Student: The target is a DUF1836 domain-containing protein: MKKIARSLAGLHLPRYQELPQMGLYLEQTATYINEALAPLENVHLTSSMVSNYVKHDLIASPKKKLYSRQQIAELVFIAVSKNVLSLADLCEALKLQRSNYDTETAYNYMVDELENVLAYVFGFKGELTDVGHEHGEYEYGEYKTMLRNVIMTVSYKVYLDKYFAQFTGQEEE

The starting binder is: MRYLDLRNLTDEDVDFFEELFRAKLARSKDEHEREQYRMALRALARYRRTGEIPPSLRWLFFGEGLRDFYRRFAQ

In silico complex, binder last:
Amino acid sequence: MKKIARSLAGLHLPRYQELPQMGLYLEQTATYINEALAPLENVHLTSSMVSNYVKHDLIASPKKKLYSRQQIAELVFIAVSKNVLSLADLCEALKLQRSNYDTETAYNYMVDELENVLAYVFGFKGELTDVGHEHGEYEYGEYKTMLRNVIMTVSYKVYLDKYFAQFTGQEEE
Amino acid sequence: MRYLDLRNLTDEDVDFFEELFRAKLARSKDEHEREQYRMALRALARYRRTGEIPPSLRWLFFGEGLRDFYRRFAQ
């Protein structure tokens, strides 16, 4: 178990202000997201997937072929969540997000929650904490409840993928 | 195989990236890309002084830079 936990020790996911401050072309966008989320191992977007999300109106079209910080933030949420939510459910989750919060607030909350739950699942914390106070709320609403459940599912999936990878890898111990 | 760690670049790593981005800047006709390359060069100059690529600038080294780094230093 220590080997699995070490893969995420000191994990830092970019907050909204750390996301690219200028627009990125499609391939740059996919590459950035994949490299930023690489520690999770099971999280991957192709340029085709990104284009498809635009085609199906999950995210707005890029301007002059450039994806903005706002679009990148939404794509990170999609990248994290697509393994546990269908395309239709991702669409509804994004609608709920947009109706409750601006993109920066929602994104930072999602990243805070993901780090919080991963720390719990991987044993860096003995209990699951509530990050809601950082965003000025004292009660969980519909969006935060949905998000907690998504992030818990994602985090256990990440754990299981890493757990079984240690037995199916080519490396001797 | 050596993995790139933007929090701990060797002098050779910095020299490689400076060469790479100067060459890309000299050849590029896309002003958006040119600005990305200039920003990367400024970040490397800052690294030589401070020992750090700030988290907000690390994205500049993803993609082509990372791919070219592994092409050069893969064994």

Tutor: All structures and binding effects here are computed by a model rather than measured.

Student: Does the binder bind the target better with aspartate in place of Ser56?

Tutor: Yes, it is predicted to bind better. Both side chains, in the binder's third helix, only graze the target's Gln17 and Glu18, so the contacts don't explain the gain. This variant becomes the reference, the design we build on and compare against.

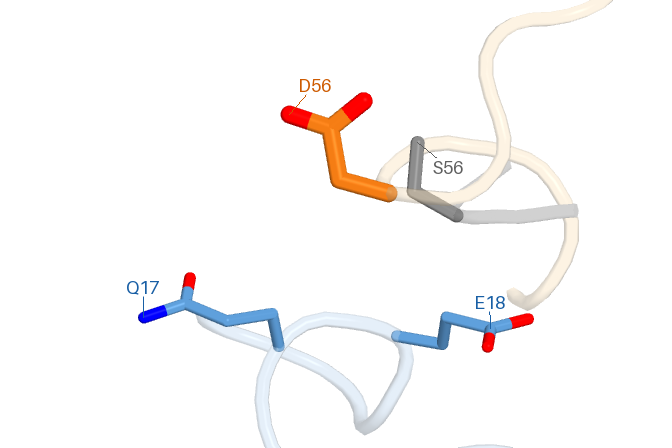
Aspartate in place of Ser56 near target Gln17 and Glu18, with the old side chain gray, the new one orange and target residues blue. These views use one predicted model apiece and draw its polar contacts as dashes; some don't hold up in repeat predictions, and the text doesn't count them.

Student: What is the expected affinity change with serine in place of Gln36, glutamate in place of Asp56 and methionine in place of Leu66?

Tutor: A large predicted decrease. In the second helix, serine still meets the target's Met22 but loses glutamine's hydrogen bond to Gln28, probably being too short. Glu56 remains peripheral, and the binder's Met66 only brushes the target's Glu35, where leucine rested. No single replacement can be blamed, and none is kept.

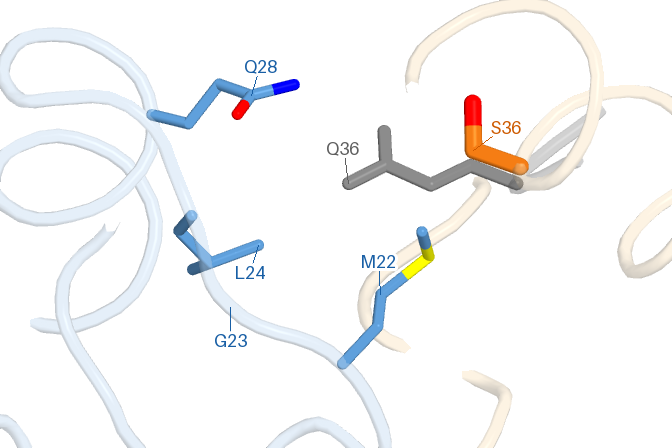
Serine in place of Gln36, with target Met22, Gly23, Leu24 and Gln28.

Student: Is lysine in place of Trp59 predicted to strengthen or weaken binding?

Tutor: To weaken it greatly. From the third helix, tryptophan lies against the target's Pro20, Met22, Leu24 and Tyr32. With lysine, the model cannot place the binder reliably. A slender, charged chain presumably cannot substitute for a broad ring on this hydrophobic patch.

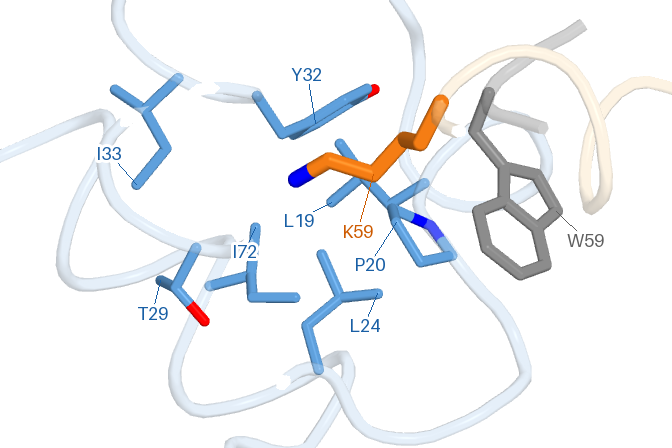
Lysine in place of Trp59, overlaid on the earlier design's pose, with target Pro20, Leu24 and Tyr32.

Student: Could methionine in place of His32 boost binding?

Tutor: No, predicted binding falls sharply. This second-helix histidine nestles against the target's Met22, Gly23, Tyr25 and Leu66 and hydrogen-bonds to the Gly23 backbone. Methionine offers neither a ring nor a comparable hydrogen bond, which may be why the binder's placement becomes uncertain.

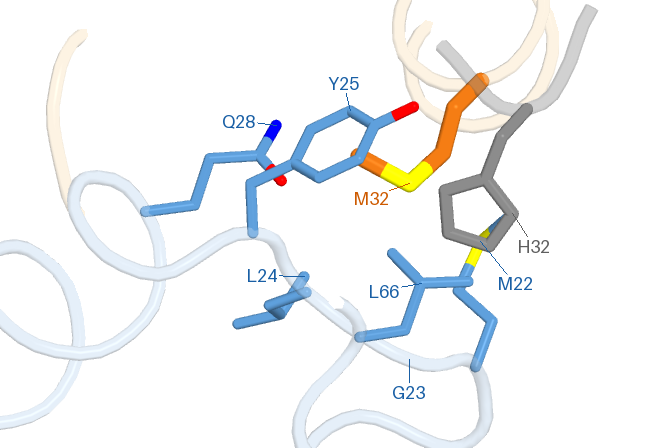
Methionine in place of His32, with target Met22, Gly23, Tyr25 and Leu66.

Student: Does the binder do better with arginine in place of Gly63?

Tutor: No, it is predicted to bind worse. The backbone of this loop glycine hydrogen-bonds to the target's Glu35. Arginine leans on the target's Gln28 instead and that bond disappears, suggesting that a long side chain disturbs the loop's fit.

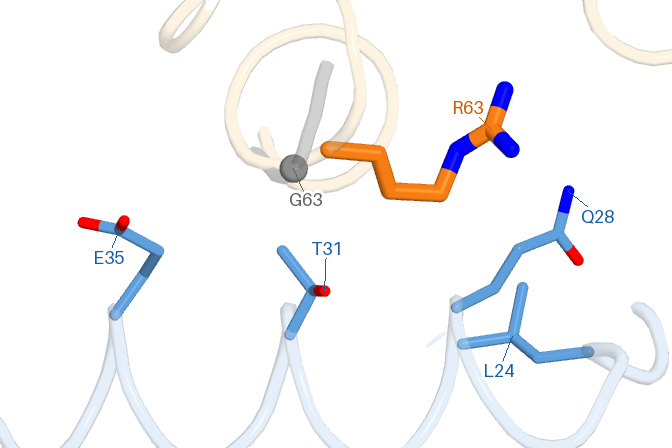
Arginine in place of Gly63, with target Gln28, Thr31 and Glu35.

Student: What should we expect from phenylalanine in place of Asp30, isoleucine in place of Trp59 and glutamine in place of Phe62?

Tutor: A large drop in predicted affinity, with no dependable binding arrangement. The variant gives up Asp30's hydrogen bond to the target's Tyr25, the tryptophan ring, and Phe62's contact with the target's Tyr32, Glu35 and Ala36. Their separate costs are unknown.

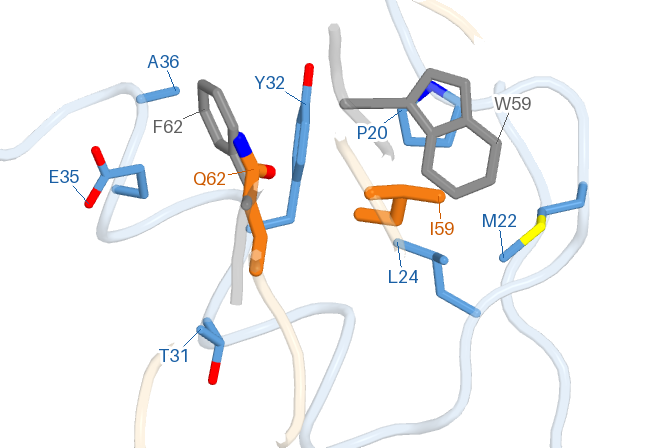
Isoleucine in place of Trp59 and glutamine in place of Phe62, with target Pro20, Met22, Tyr32 and Glu35.

Student: Do isoleucine in place of Tyr3, leucine in place of Phe17 and glutamate in place of Arg27 strengthen or weaken binding?

Tutor: Together they are predicted to strengthen it. Position 3 is in the opening loop, the others in the first helix, and none holds a steady contact with the target before or after. The binder's Met39 now meets the target's Gln21, but the cause of the gain is unclear. All three enter the reference.

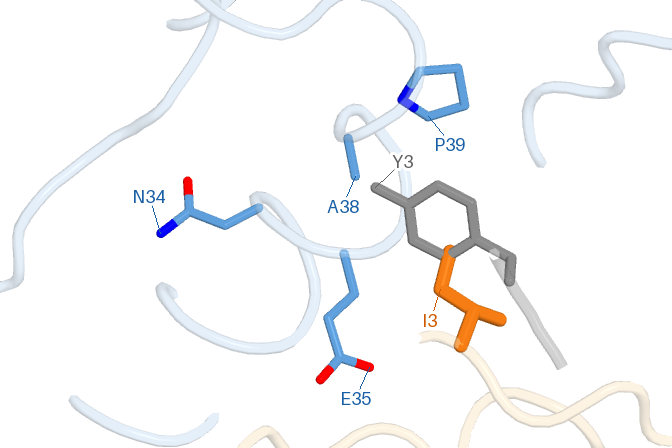
Isoleucine in place of Tyr3, with target Asn34, Glu35, Ala38 and Pro39.

Student: Could glutamine in place of Met39 improve binding?

Tutor: No, it likely reduces binding in the model. This second-helix side chain moves from the target's Gln21 to Met22. The binder's Gln36 gains a hydrogen bond to the target's Gly23 backbone, but Gly63 loses its bond, and Asp30 and Trp59 lose some packing. A polar amide may fit here less well than methionine.

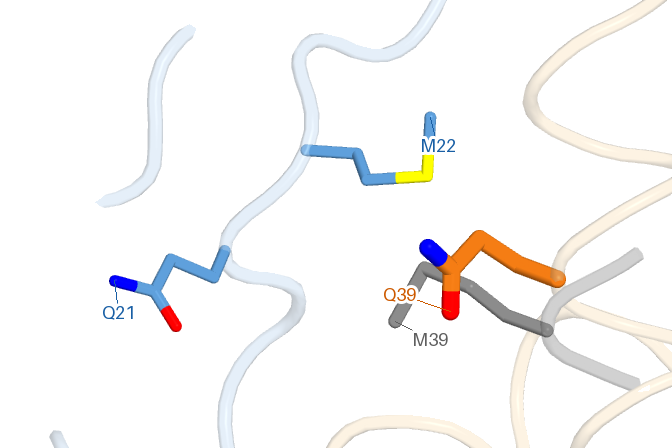
Glutamine in place of Met39, with target Gln21 and Met22.

Student: Is binding better with tyrosine in place of Trp59?

Tutor: No, it is predicted to be far worse. Tyrosine keeps the target's Pro20, Leu24 and Tyr32 but misses Gln21 and Met22. The binder's Met39 also leaves Gln21, and the Gly63 bond goes. Being aromatic seems insufficient; tryptophan's larger surface probably matters.

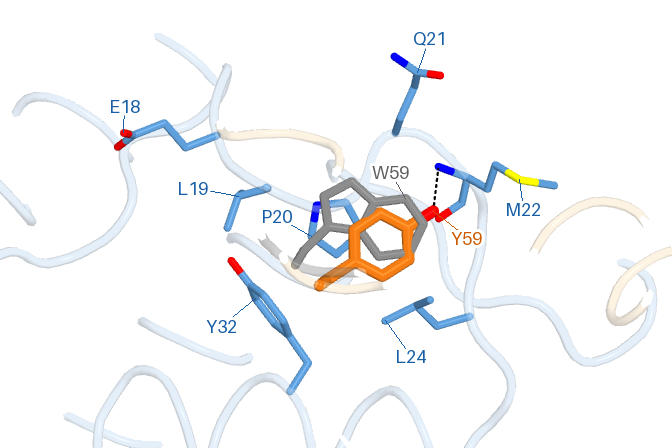
Tyrosine in place of Trp59, with target Pro20, Gln21, Met22, Leu24 and Tyr32.

Student: What is the expected affinity change with glutamine in place of Asp13?

Tutor: A predicted increase, making this the reference. Neither side chain, in the first helix, steadily touches the target, so the effect looks indirect. The binder's Ile3 now settles against the target's Glu35 and Ala36, while Met39 loses contact with Gln21.

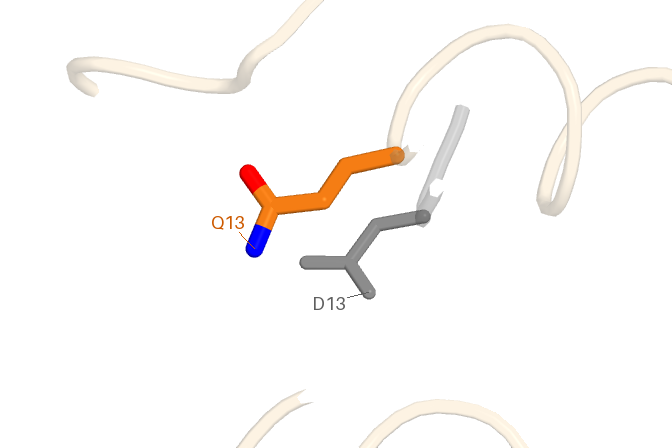
Glutamine in place of Asp13, with no target residue close enough to draw.

Student: Is valine in place of Ile3 predicted to strengthen or weaken binding?

Tutor: Neither; predicted binding stays about the same. One carbon shorter, valine loses the target's Ala36 and only skims its Glu35, so that packing seems to contribute little. The reference keeps isoleucine.

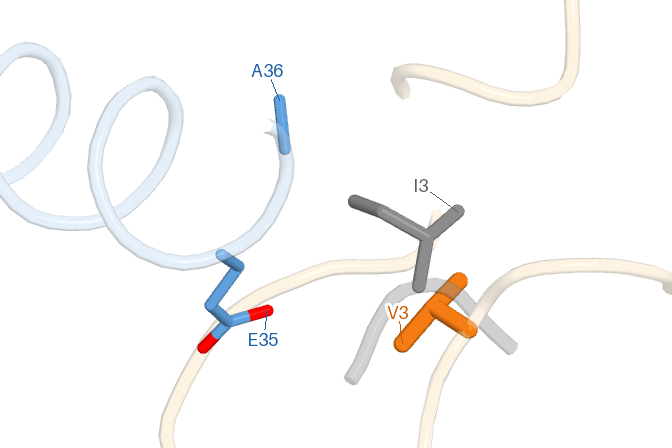
Valine in place of Ile3, with target Glu35 and Ala36.

Student: Could arginine in place of Tyr70 boost binding?

Tutor: Yes, the model predicts a boost. Tyrosine, in the fourth helix, has no lasting contact with the target. The long, positive arginine forms a salt bridge with the target's Glu35, which plausibly explains the gain. It joins the reference.

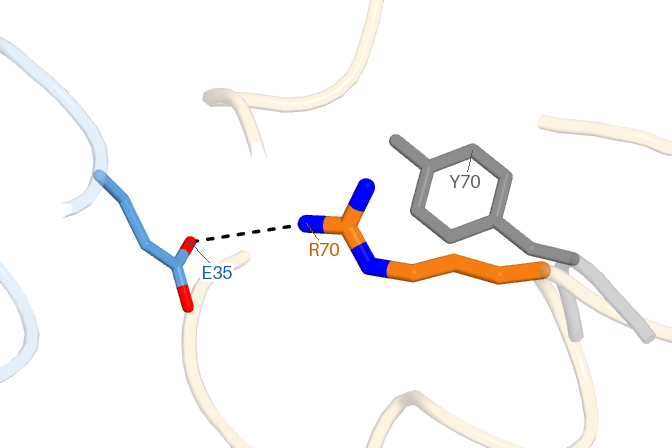
Arginine in place of Tyr70, with target Glu35.

Student: Does the binder bind better with aspartate in place of Leu57?

Tutor: No, about the same is predicted. This third-helix leucine only grazes the target's Gln21. Aspartate drops that contact, while the binder's Asp56 gains a backbone hydrogen bond to Gln21. Little seems at stake here, and leucine stays.

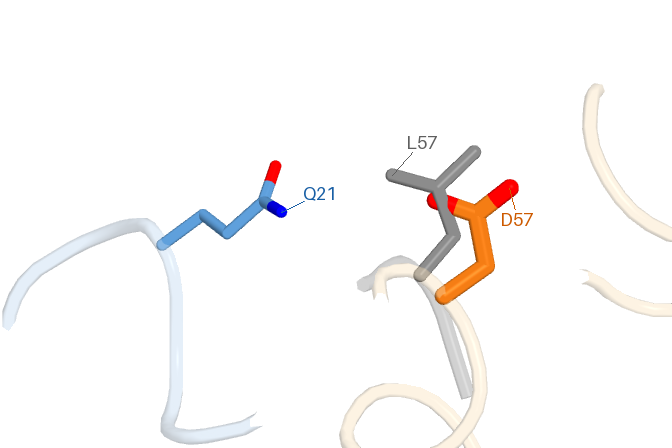
Aspartate in place of Leu57, with target Gln21.

Student: How is affinity expected to change with methionine in place of Arg2, histidine in place of Asp56 and threonine in place of Phe62?

Tutor: It is predicted to fall steeply. Methionine loses arginine's contact with the target's Pro39, and position 56 stays marginal. In the reference, the loop residue Phe62 spans the target's Leu24, Gln28, Thr31 and Tyr32, whereas little threonine reaches only Tyr32. That loss is a plausible cause, but it isn't isolated.

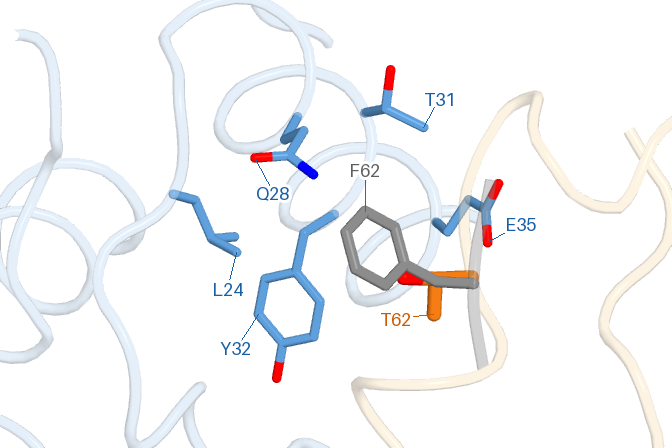
Threonine in place of Phe62, with target Leu24, Gln28, Thr31 and Tyr32.

Student: Does leucine in place of Phe62, on its own, strengthen or weaken binding?

Tutor: It is predicted to weaken it greatly. Leucine also retains only the target's Tyr32. The binder's Trp59 shifts from the target's Leu19 to Leu24, and Arg70 loses its salt bridge, though Glu64 gains a backbone hydrogen bond to the target's Glu35. The site apparently needs a broad ring as well as hydrophobicity.

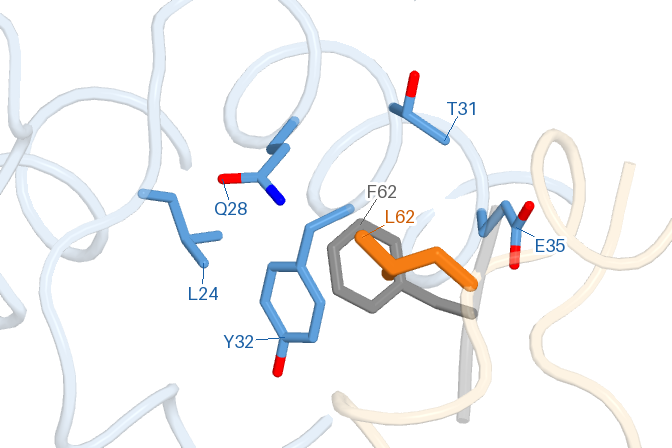
Leucine in place of Phe62, with target Leu24, Gln28, Thr31 and Tyr32.

Student: Could phenylalanine in place of Met39 boost binding?

Tutor: No, a large reduction is predicted. The ring touches the target's Met22 as well as Gln21, but the binder shifts. Despite some new contacts, its Ile3, His32 and Pro55 lose the target's Ala36, Met22 and Glu18, respectively. Rigid bulk may be hard to accommodate here.

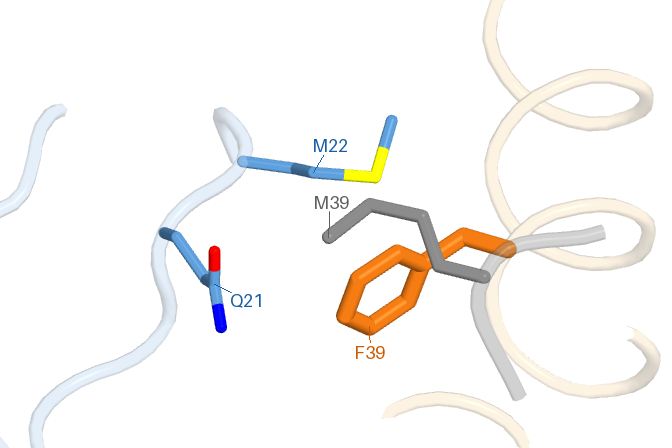
Phenylalanine in place of Met39, with target Gln21 and Met22.

Student: Which design comes out best?

Tutor: The one carrying Ile3, Gln13, Leu17, Glu27, Asp56 and Arg70. It is predicted to bind far better than the start, with a confidently modelled interface: MRILDLRNLTDEQVDFLEELFRAKLAESKDEHEREQYRMALRALARYRRTGEIPPDLRWLFFGEGLRDFRRRFAQ

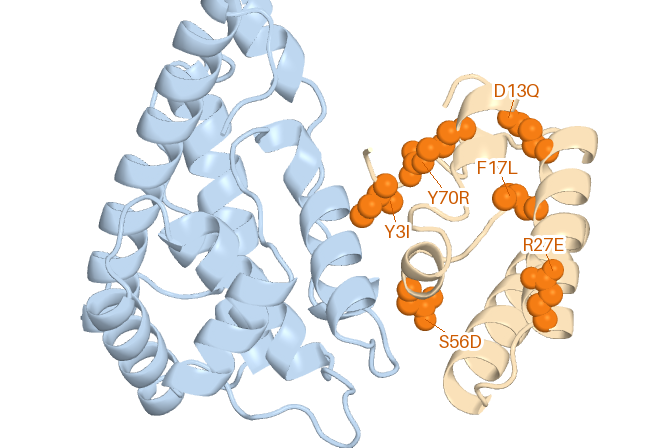
The final complex, with the target pale blue, the binder pale orange and side chains that differ from the start as orange spheres.

Student: What does this target want from a binder?

Tutor: The predictions favor broad rings on the surface around the target's Pro20, Met22, Leu24 and Tyr32, supplied by the binder's Trp59 and Phe62. They also favor His32, which combines packing with a hydrogen bond to the target's Gly23 backbone, and a flexible, nonpolar methionine at position 39. Toward the target's Glu35, they prefer glycine at binder position 63 and a long, positive side chain at 70. The binder's Asp30 and Gln36 hydrogen-bond to the target's Tyr25 and Gln28, though neither is tested alone.

They disfavor smaller side chains at 59 and 62, methionine at 32, glutamine or phenylalanine at 39, and arginine at 63. Positions 3 and 57 look more forgiving, and replacements with little or no target contact, such as Asp56 and Gln13, can still improve predicted binding.